The binder covers a largely helical surface of a HEPN domain-containing protein from Actinomycetota. Alanines and leucines line the middle of this surface, with arginines, glutamates and a few aromatic side chains around them.

Target sequence: MADEMAERAAEEDAGRAALAILAAHATLEAVVNELGAEAIGSFNYRARFLPKWHDLCERTIGRQLETASDLERIQALRDAIVGYRGDPERLDRRSTSPPPEPPGEIGAEDASWAVETARGVIAEFHRAAGRDAPGWL

The starting design is an 88-residue minibinder with four helices: MKKIKKRKLLSGSIIDLIELMEEYKSSEIAKKALKIAEKLSKNGGNIDLKKLDKKVEVIEDNAKNIEEEPEEFIEALDELVDEAEEEK

This is the structural model for those sequences.
């Protein structure tokens, strides 16, 4: 009883952090889609997240951002969360990762990092492109 | 650096709406999503995910235009985050 309630509370905390990460990633997706559509006449907004950022950067500033590895990491977090689909037993059976299970729970630190990463990537791109950062940043 | 483990974190309905939001190209969604992400990162333990699931079910049941669902989801999420802040 008490152990089951503690496990549920921890899952809800992780779920809230996961939601924050997904929202931060969605910010970056919306930004690259808007900037790409503005800058590239044949921009494919349905392409994958990382290729879209890569293409935008190459076509507009002629190089990748210093935060390009941060984009890779936030995409990996997003993919881990989305691939989960709310069935931990199903995810466990689909995983071929080696046992024992590493301590890799998503928490408040991951959520804070994702928010700051989204801000940093957007700010860096605009600075590199010679543009003012969005006022809402 | 921590290895990310797959866990049951969010309902499938919430994830489906997030994936729909990712197809939008709108400064308004980007702005709202970042604001919500910031609030959740500071108060991640306060939002009631079961209330969010229920709102998402209502959105899915009543939506006549799939393009309207992401804006409704964002508004529902912002409302729940605001409620959680008031309870601090």
């Amino acid at each position: 009883m008490a152990d089951e309630m503690a496990e549920r509370a921890a899952e809800e905390d992780a779920g809230r952090a996961a939601l924050a990460i997904l929202a931060a990633h969605a910010t970056l997706e919306a930004v690259v889609n808007e900037l790409g559509a503005e800058a590239i006449g044949s921009f494919n907004y349905r392409a994958r997240f990382l290729p879209k950022w890569h293409d935008l950067c190459e076509r507009t500033i002629g190089r990748q951002l210093e935060t390009a590895s941060d984009l890779e990491r936030i995409q990996a977090l997003r993919d881990a969360i989305v691939g989960y689909r709310g069935d931990p037993e199903r995810l466990d059976r689909r995983s071929t990762s080696p046992p024992p299970e590493p301590p890799g729970e998503i928490g408040a630190e991951d959520a804070s990092w994702a928010v700051e990463t989204a801000r940093g990537v957007i700010a860096e791109f605009h600075r590199a492109a010679g543009r003012d950062a969005p006022g809402w940043l | 650096m921590k290895k990310i483990k797959k866990r049951k974190l969010l309902s499938g309905s919430i994830i489906d709406l997030i994936e729909l939001m990712e197809e939008y190209k709108s400064s308004e969604i980007a702005k709202k999503a970042l604001k919500i992400a910031e609030k959740l990162s500071k108060n991640g333990g306060n939002i009631d995910l079961k209330k969010l699931d229920k709102k998402v079910e209502v959105i899915e049941d009543n939506a006549k235009n799939i393009e309207e669902e992401p804006e409704e989801f964002i508004e529902a999420l912002d409302e729940l985050v605001d409620e959680a802040e008031e309870e601090k």

All structures and binding outcomes described here come from computation, not measurement. Each candidate makes two mutations in the working design, the best binder so far, and is compared with it. Because the mutations come in pairs, explanations of their separate effects are inferences.

What happens with Y24S, in a binder loop, and A33S, in helix 2?

Prediction: The modelled interaction gets stronger, and both mutations are kept. Binder position 24 retains its backbone hydrogen bond with target N33 without the aromatic ring. Binder A33 only grazes target A23 and T27, whereas serine hydrogen-bonds to the backbone of A23. A small hydroxyl may suit this close approach between helices.

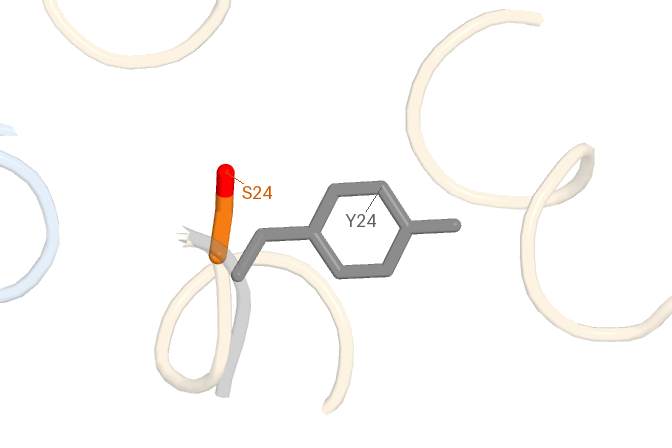
Y24S, with the old side chain gray and the new one orange; target residues, blue in other close-ups, are too distant to appear. Here and below, any dashes link polar atoms that lie close in one sampled model; some don't hold up in repeat predictions, and the text doesn't count them.

How does the binder respond to the loop mutations L10Y and G45Q?

Prediction: This candidate is a far poorer predicted binder and is dropped. Binder L10 rests against target G15, A18 and L19, but the tyrosine meets A39, R59 and T60 in a different binding pose. Binder position 45 loses its backbone hydrogen bond with target R16. The original arrangement may not accommodate one or both larger residues.

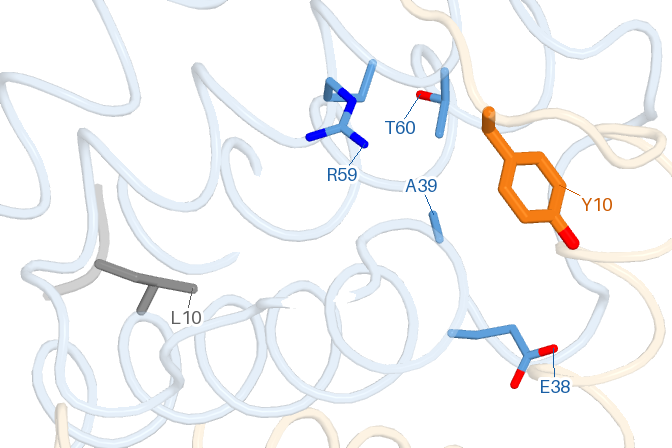
L10Y near target E38, A39, R59 and T60, with the old binder overlaid on the new pose.

What do E38Q and L40W do in helix 2?

Prediction: They are predicted to weaken binding, and neither is kept. Binder position 38 exchanges a salt bridge with target R119 for packing against V115. Binder W40 keeps leucine's contact with target L19 and engages R16, including its backbone, but leaves A20. The lost charge pair may outweigh these additions.

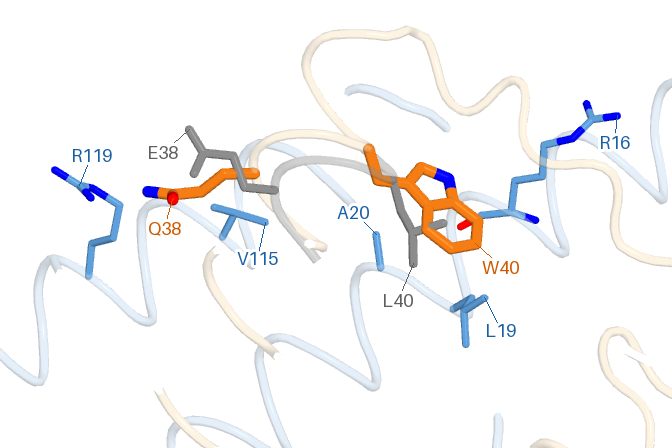
L40W and E38Q with target R16, L19, A20, V115 and R119.

What follows from K6S and L9E in the binder's opening loop?

Prediction: Modelled binding is essentially unchanged, so the working design stays. Binder position 6 gives up packing and a backbone hydrogen bond with target Y84, while binder R7 now lies against that ring. Binder position 9 moves from target A14 to the like-charged E11. The loop may be adaptable enough to absorb these changes.

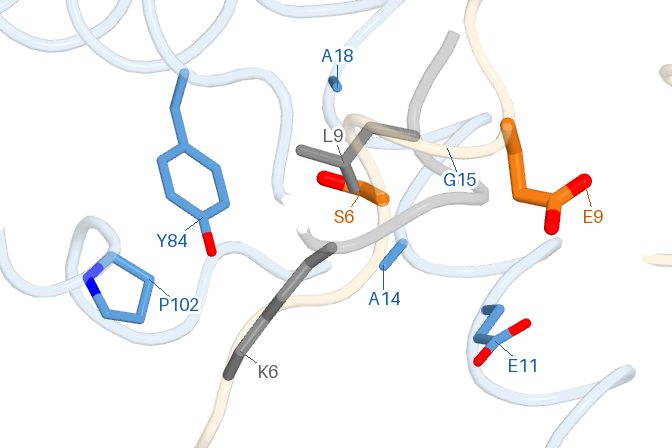
L9E and K6S with target E11, A14, G15, A18 and Y84.

How do E22R, in helix 1, and I47A, in a loop, fare?

Prediction: The predicted effect is strongly negative, and the pair is discarded. Binder E22 hydrogen-bonds to target H25 and pairs with R78. Arginine pairs with target E29 instead, losing the H25 bond and bringing positive charge beside R78. Binder E19 also loses its salt bridge to target R85. Binder position 47 keeps its backbone bond with target R16, so charge reversal seems the likelier cause.

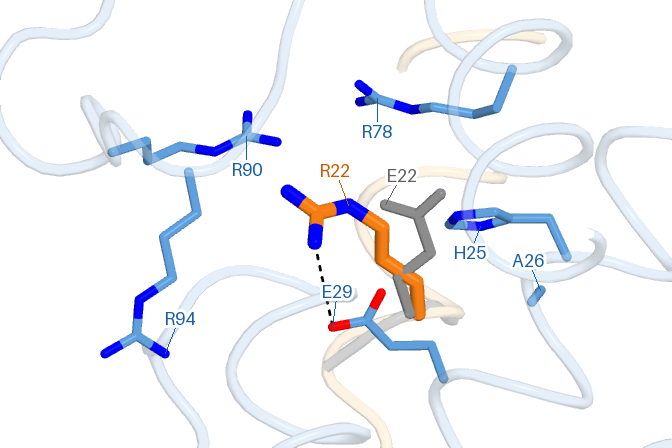
E22R with target H25, A26, E29 and R78.

What comes of G12A in helix 1 with L34F in helix 2?

Prediction: The candidate is a better predicted binder and becomes the working design. Binder L34 contacts target T27 and W136; phenylalanine keeps both and reaches V115, A118, R119 and L137. Nearby, binder S33 gains a hydrogen bond to target T27, and binder K35 to the backbone of target W136. Binder A12 has no lasting target contact, suggesting that the benefit comes from the ring filling a mostly nonpolar pocket.

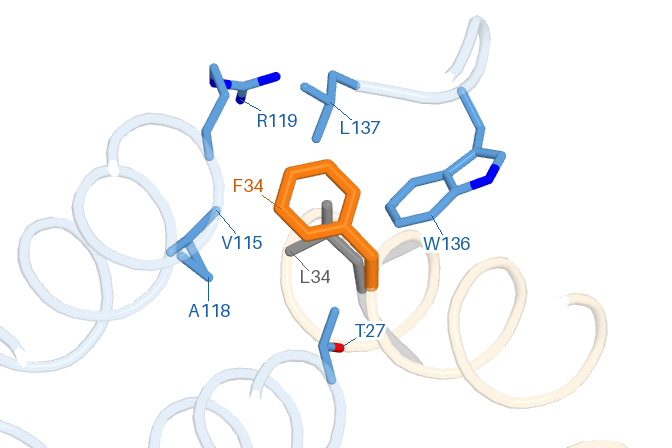
L34F with target T27, V115, A118, R119, W136 and L137.

What happens with E23F and K25S, where helix 1 runs into a loop?

Prediction: The modelled interaction gets weaker, and both are set aside. Binder E23 only brushes the target, and phenylalanine finds no stable partner. Binder K25 lies against target N33 and Y45, while serine reaches only N33. Lost packing and an unused hydrophobic ring could both contribute.

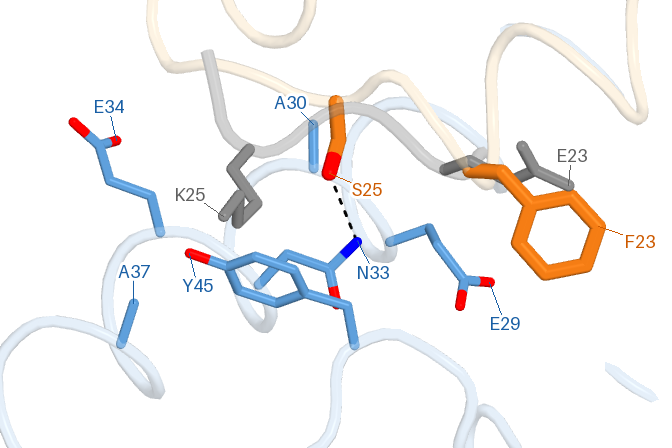
K25S and E23F with target E29, N33, E34 and Y45.

What is the effect of A37S in helix 2 and N46I in the following loop?

Prediction: The pair is predicted to strengthen binding and is carried forward. Binder S37 sits against target A23 and A24, as alanine does. Binder position 46 goes from skimming target R16 to packing against E12. Target R16 gains backbone hydrogen bonds with binder K39, L40 and K42 while losing that with I47. This may help, since arginine suits the exposed carbonyls at a helix end.

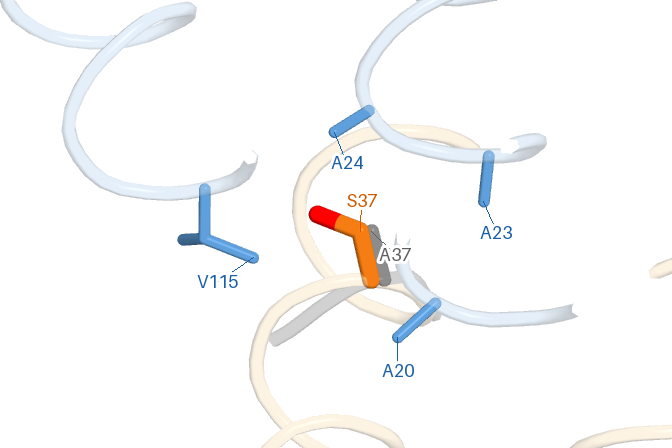
A37S with target A20, A23, A24 and V115.

How do K35L in helix 2 and the loop mutation G44D affect the design?

Prediction: The predicted effect is negative, so the working design stands. Leucine cannot make binder K35's side-chain hydrogen bond to the backbone of target W136, and the packing there fades. Binder D44, like glycine, hardly reaches target R16, whose bonds with binder K39, L40 and K42 disappear. Either loss could matter.

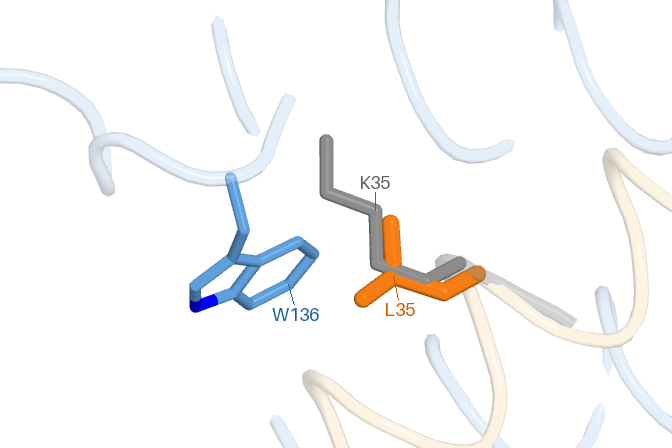
K35L beside target W136.

What about K5D in the opening loop with K39P in helix 2?

Prediction: The modelled interaction gets much weaker, and neither is retained. Binder position 5 loses only a glancing contact with target E7. Binder P39 lacks lysine's backbone bond with target R16, and binder K35 lets go of target W136. Proline has no amide hydrogen and may distort this contact-rich helix.

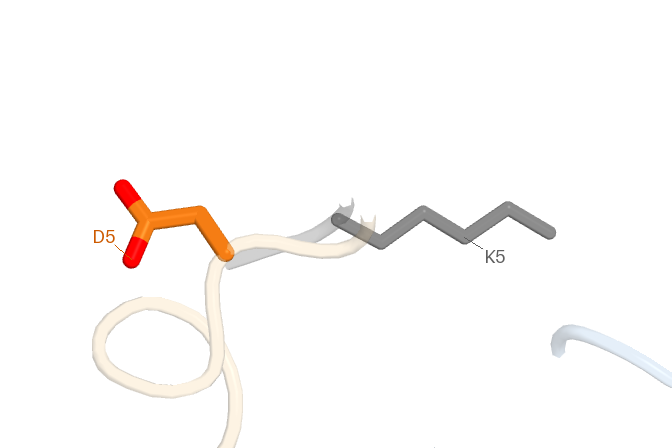
K5D, with the old binder overlaid on the new pose and no target residue close enough to draw.

What do K8F in the opening loop and A84L in helix 4 bring?

Prediction: They make a much poorer predicted binder and are dropped. Binder position 8 shifts from grazing target Y84 to packing against P102, while binder position 84 loses its faint contact with target R16. Elsewhere, binder M21 leaves target A26 and binder K35 leaves target W136. The new packing apparently cannot compensate, though the local contacts do not explain so large a decline.

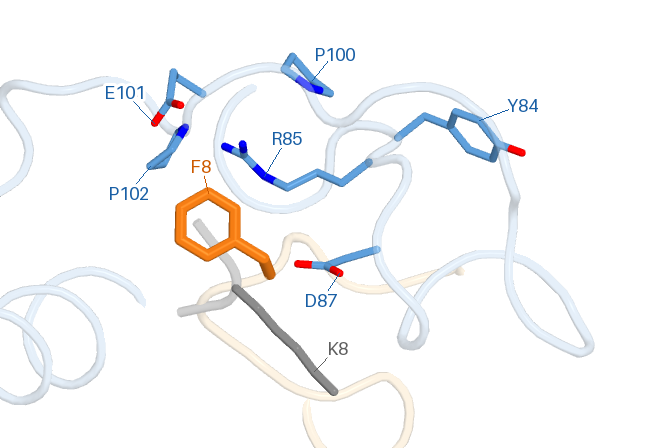
K8F with target Y84, R85 and P102.

How does a candidate with L10M in the opening loop and I15W in helix 1 compare?

Prediction: Binding is predicted to weaken sharply, and the candidate is discarded. Binder M10 preserves contact with target L19. Binder W15 adds target L22 and R90 to isoleucine's partners, V82 and R85. However, binder E19, M21 and E22 lose interactions with target R78, A26 and H25, respectively. The bulky ring may unseat helix 1.

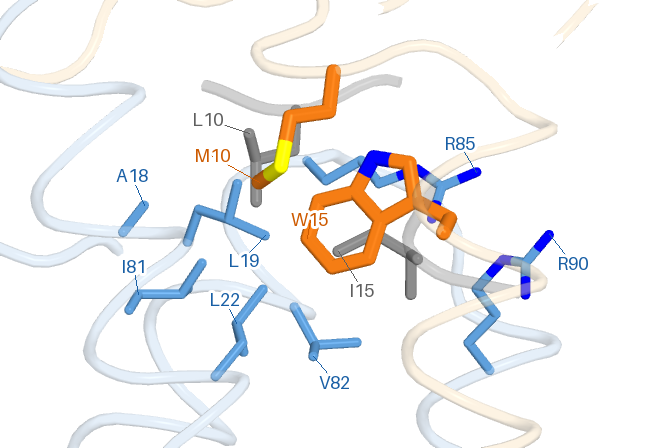
I15W and L10M with target L19, L22, V82, R85 and R90.

What results from R7L in the opening loop and K50P in helix 3?

Prediction: The predicted effect is large and negative; neither is kept. Binder position 7 remains marginal near target Y84. Proline removes binder K50's like-charge encounter with target R8, but binder K39, L40 and K42 lose their bonds with target R16. A disturbed helix 3 might shift the neighbouring backbone.

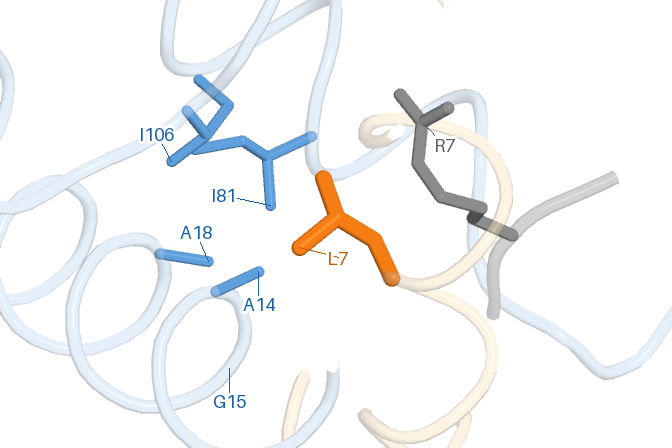
R7L near target A14, G15, A18, I81 and I106, with the old binder overlaid on the new pose.

What happens when E23N in helix 1 accompanies S33D in helix 2?

Prediction: Modelled binding becomes far weaker, leaving the working design in place. Binder position 23 stays peripheral. Binder D33 still touches target T27 but lacks serine's hydrogen bonds to T27 and the A23 backbone. The end of helix 2 also loses its bonds with target R16. Charged aspartate cannot replace a hydroxyl donor and is probably costly to bury.

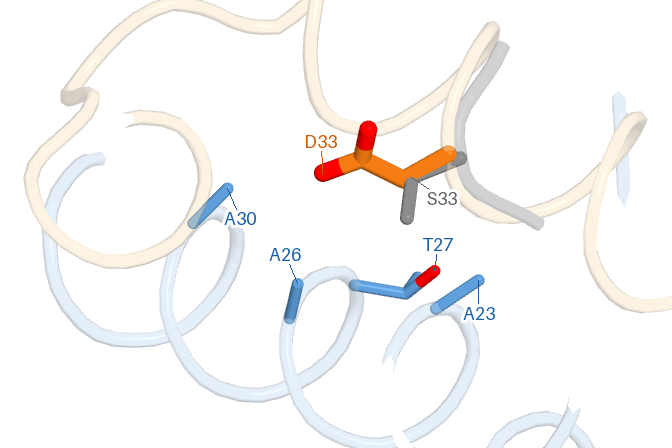
S33D with target A23, A26, T27 and A30.

How do E22M in helix 1 and L49F in helix 3 play out?

Prediction: This is a poorer predicted binder and is not adopted. Binder M22 preserves the local packing but loses glutamate's hydrogen bond to target H25 and salt bridge to R78. Binder F49 meets target G15 and L19 more fully than leucine, while binder L52 and L77 leave L19. As with E22R, relieving repulsion from target E29 seems not to repay the lost polar bonds.

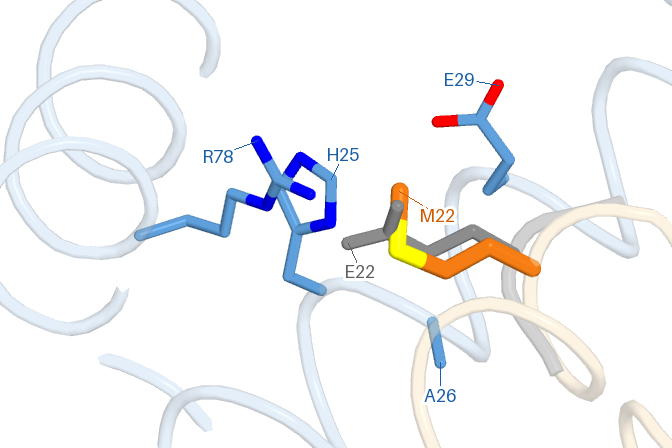
E22M with target H25, A26, E29 and R78.

What is the outcome of R7K in the opening loop and A12I in helix 1?

Prediction: They are predicted to weaken binding greatly and are set aside. Both positions lose only light contacts, with target Y84 and R85, respectively. Binder K42 also loses its bond with target R16, and binder L77 leaves target L19. These changes do not readily explain the size of the effect.

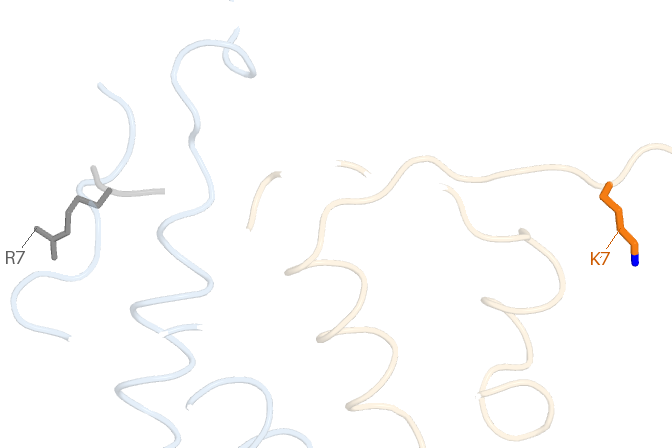
R7K, with the old binder overlaid on the new pose and no target residue within drawing range.

How does the design respond to I14V in helix 1 and L77F in helix 4?

Prediction: The modelled interaction weakens, and the pair is dropped. Binder position 14 skims target L19 either way. Binder L77 packs against that same leucine, but phenylalanine makes no sustained contact, and binder K39, L40 and K42 lose their bonds with target R16. Altered packing within the binder may be responsible.

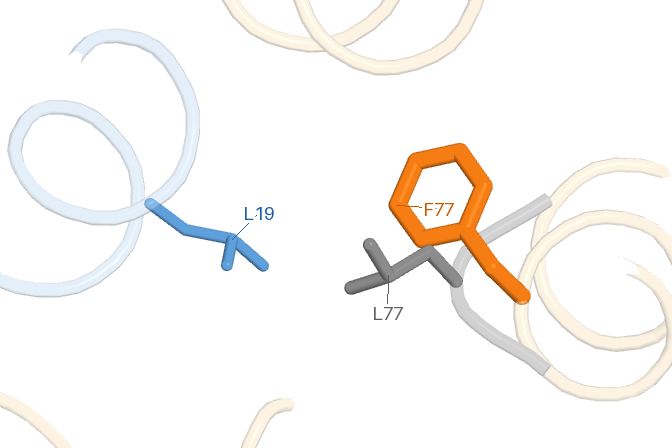
L77F with target L19.

What do A30R in helix 2 and L52Y in helix 3 do?

Prediction: Their predicted effect is negative, and neither is carried forward. Binder position 30 leaves target W136 for target A30, V31 and a salt bridge with E34. Binder position 52 loses contact with target L19, and helix 1 loses interactions with target A26, R78 and V82 while gaining others. The larger side chains may change how the helices sit.

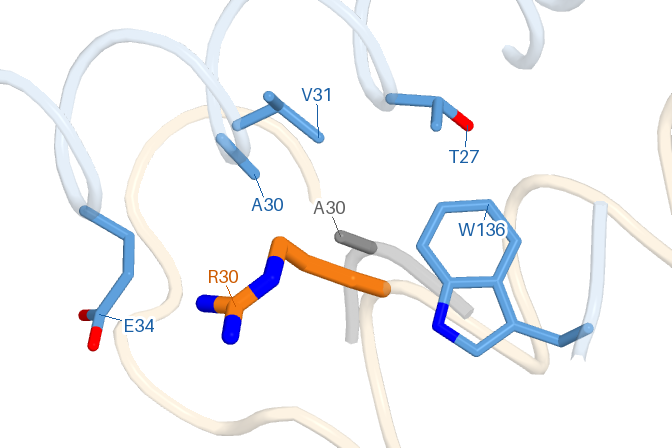
Binder A30R with target T27, A30, V31, E34 and W136.

The best design overall carries G12A, Y24S, A33S, L34F, A37S and N46I. It is a far better predicted binder than the start, with a confidently modelled interface.

Final sequence: MKKIKKRKLLSASIIDLIELMEESKSSEIAKKSFKISEKLSKNGGIIDLKKLDKKVEVIEDNAKNIEEEPEEFIEALDELVDEAEEEK

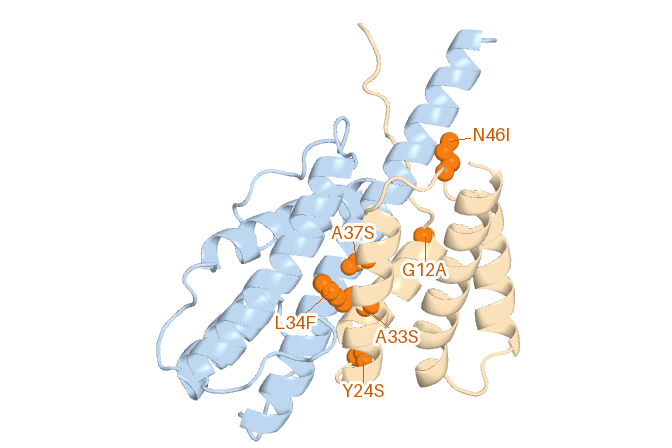
The final complex, with the target pale blue, the binder pale orange and side chains that differ from the start as orange spheres.

Along binder helix 2, the predictions favor a small hydrogen-bond donor at 33 for target A23 and T27, and phenylalanine at 34 for the pocket around target V115, W136 and L137. Small residues fit at binder positions 30 and 37, while binder K35 and E38 serve the target's W136 backbone and R119. The end of this helix offers its backbone to target R16, with binder I46 against target E12.

On helix 1, they favor glutamate at 22 for target H25 and R78, and isoleucine at 15 against target V82 and R85, alongside the salt bridges of binder D16 and E19. Leucines at binder positions 10, 40, 52 and 77 surround target L19.

With the caution that no mutation is tested alone, the predictions argue against prolines in helices 2 and 3, aspartate at binder position 33, removing the negative charge at 22 or 38, and aromatic bulk at 15 or around target L19. New contacts seem to help most when the established ones largely survive.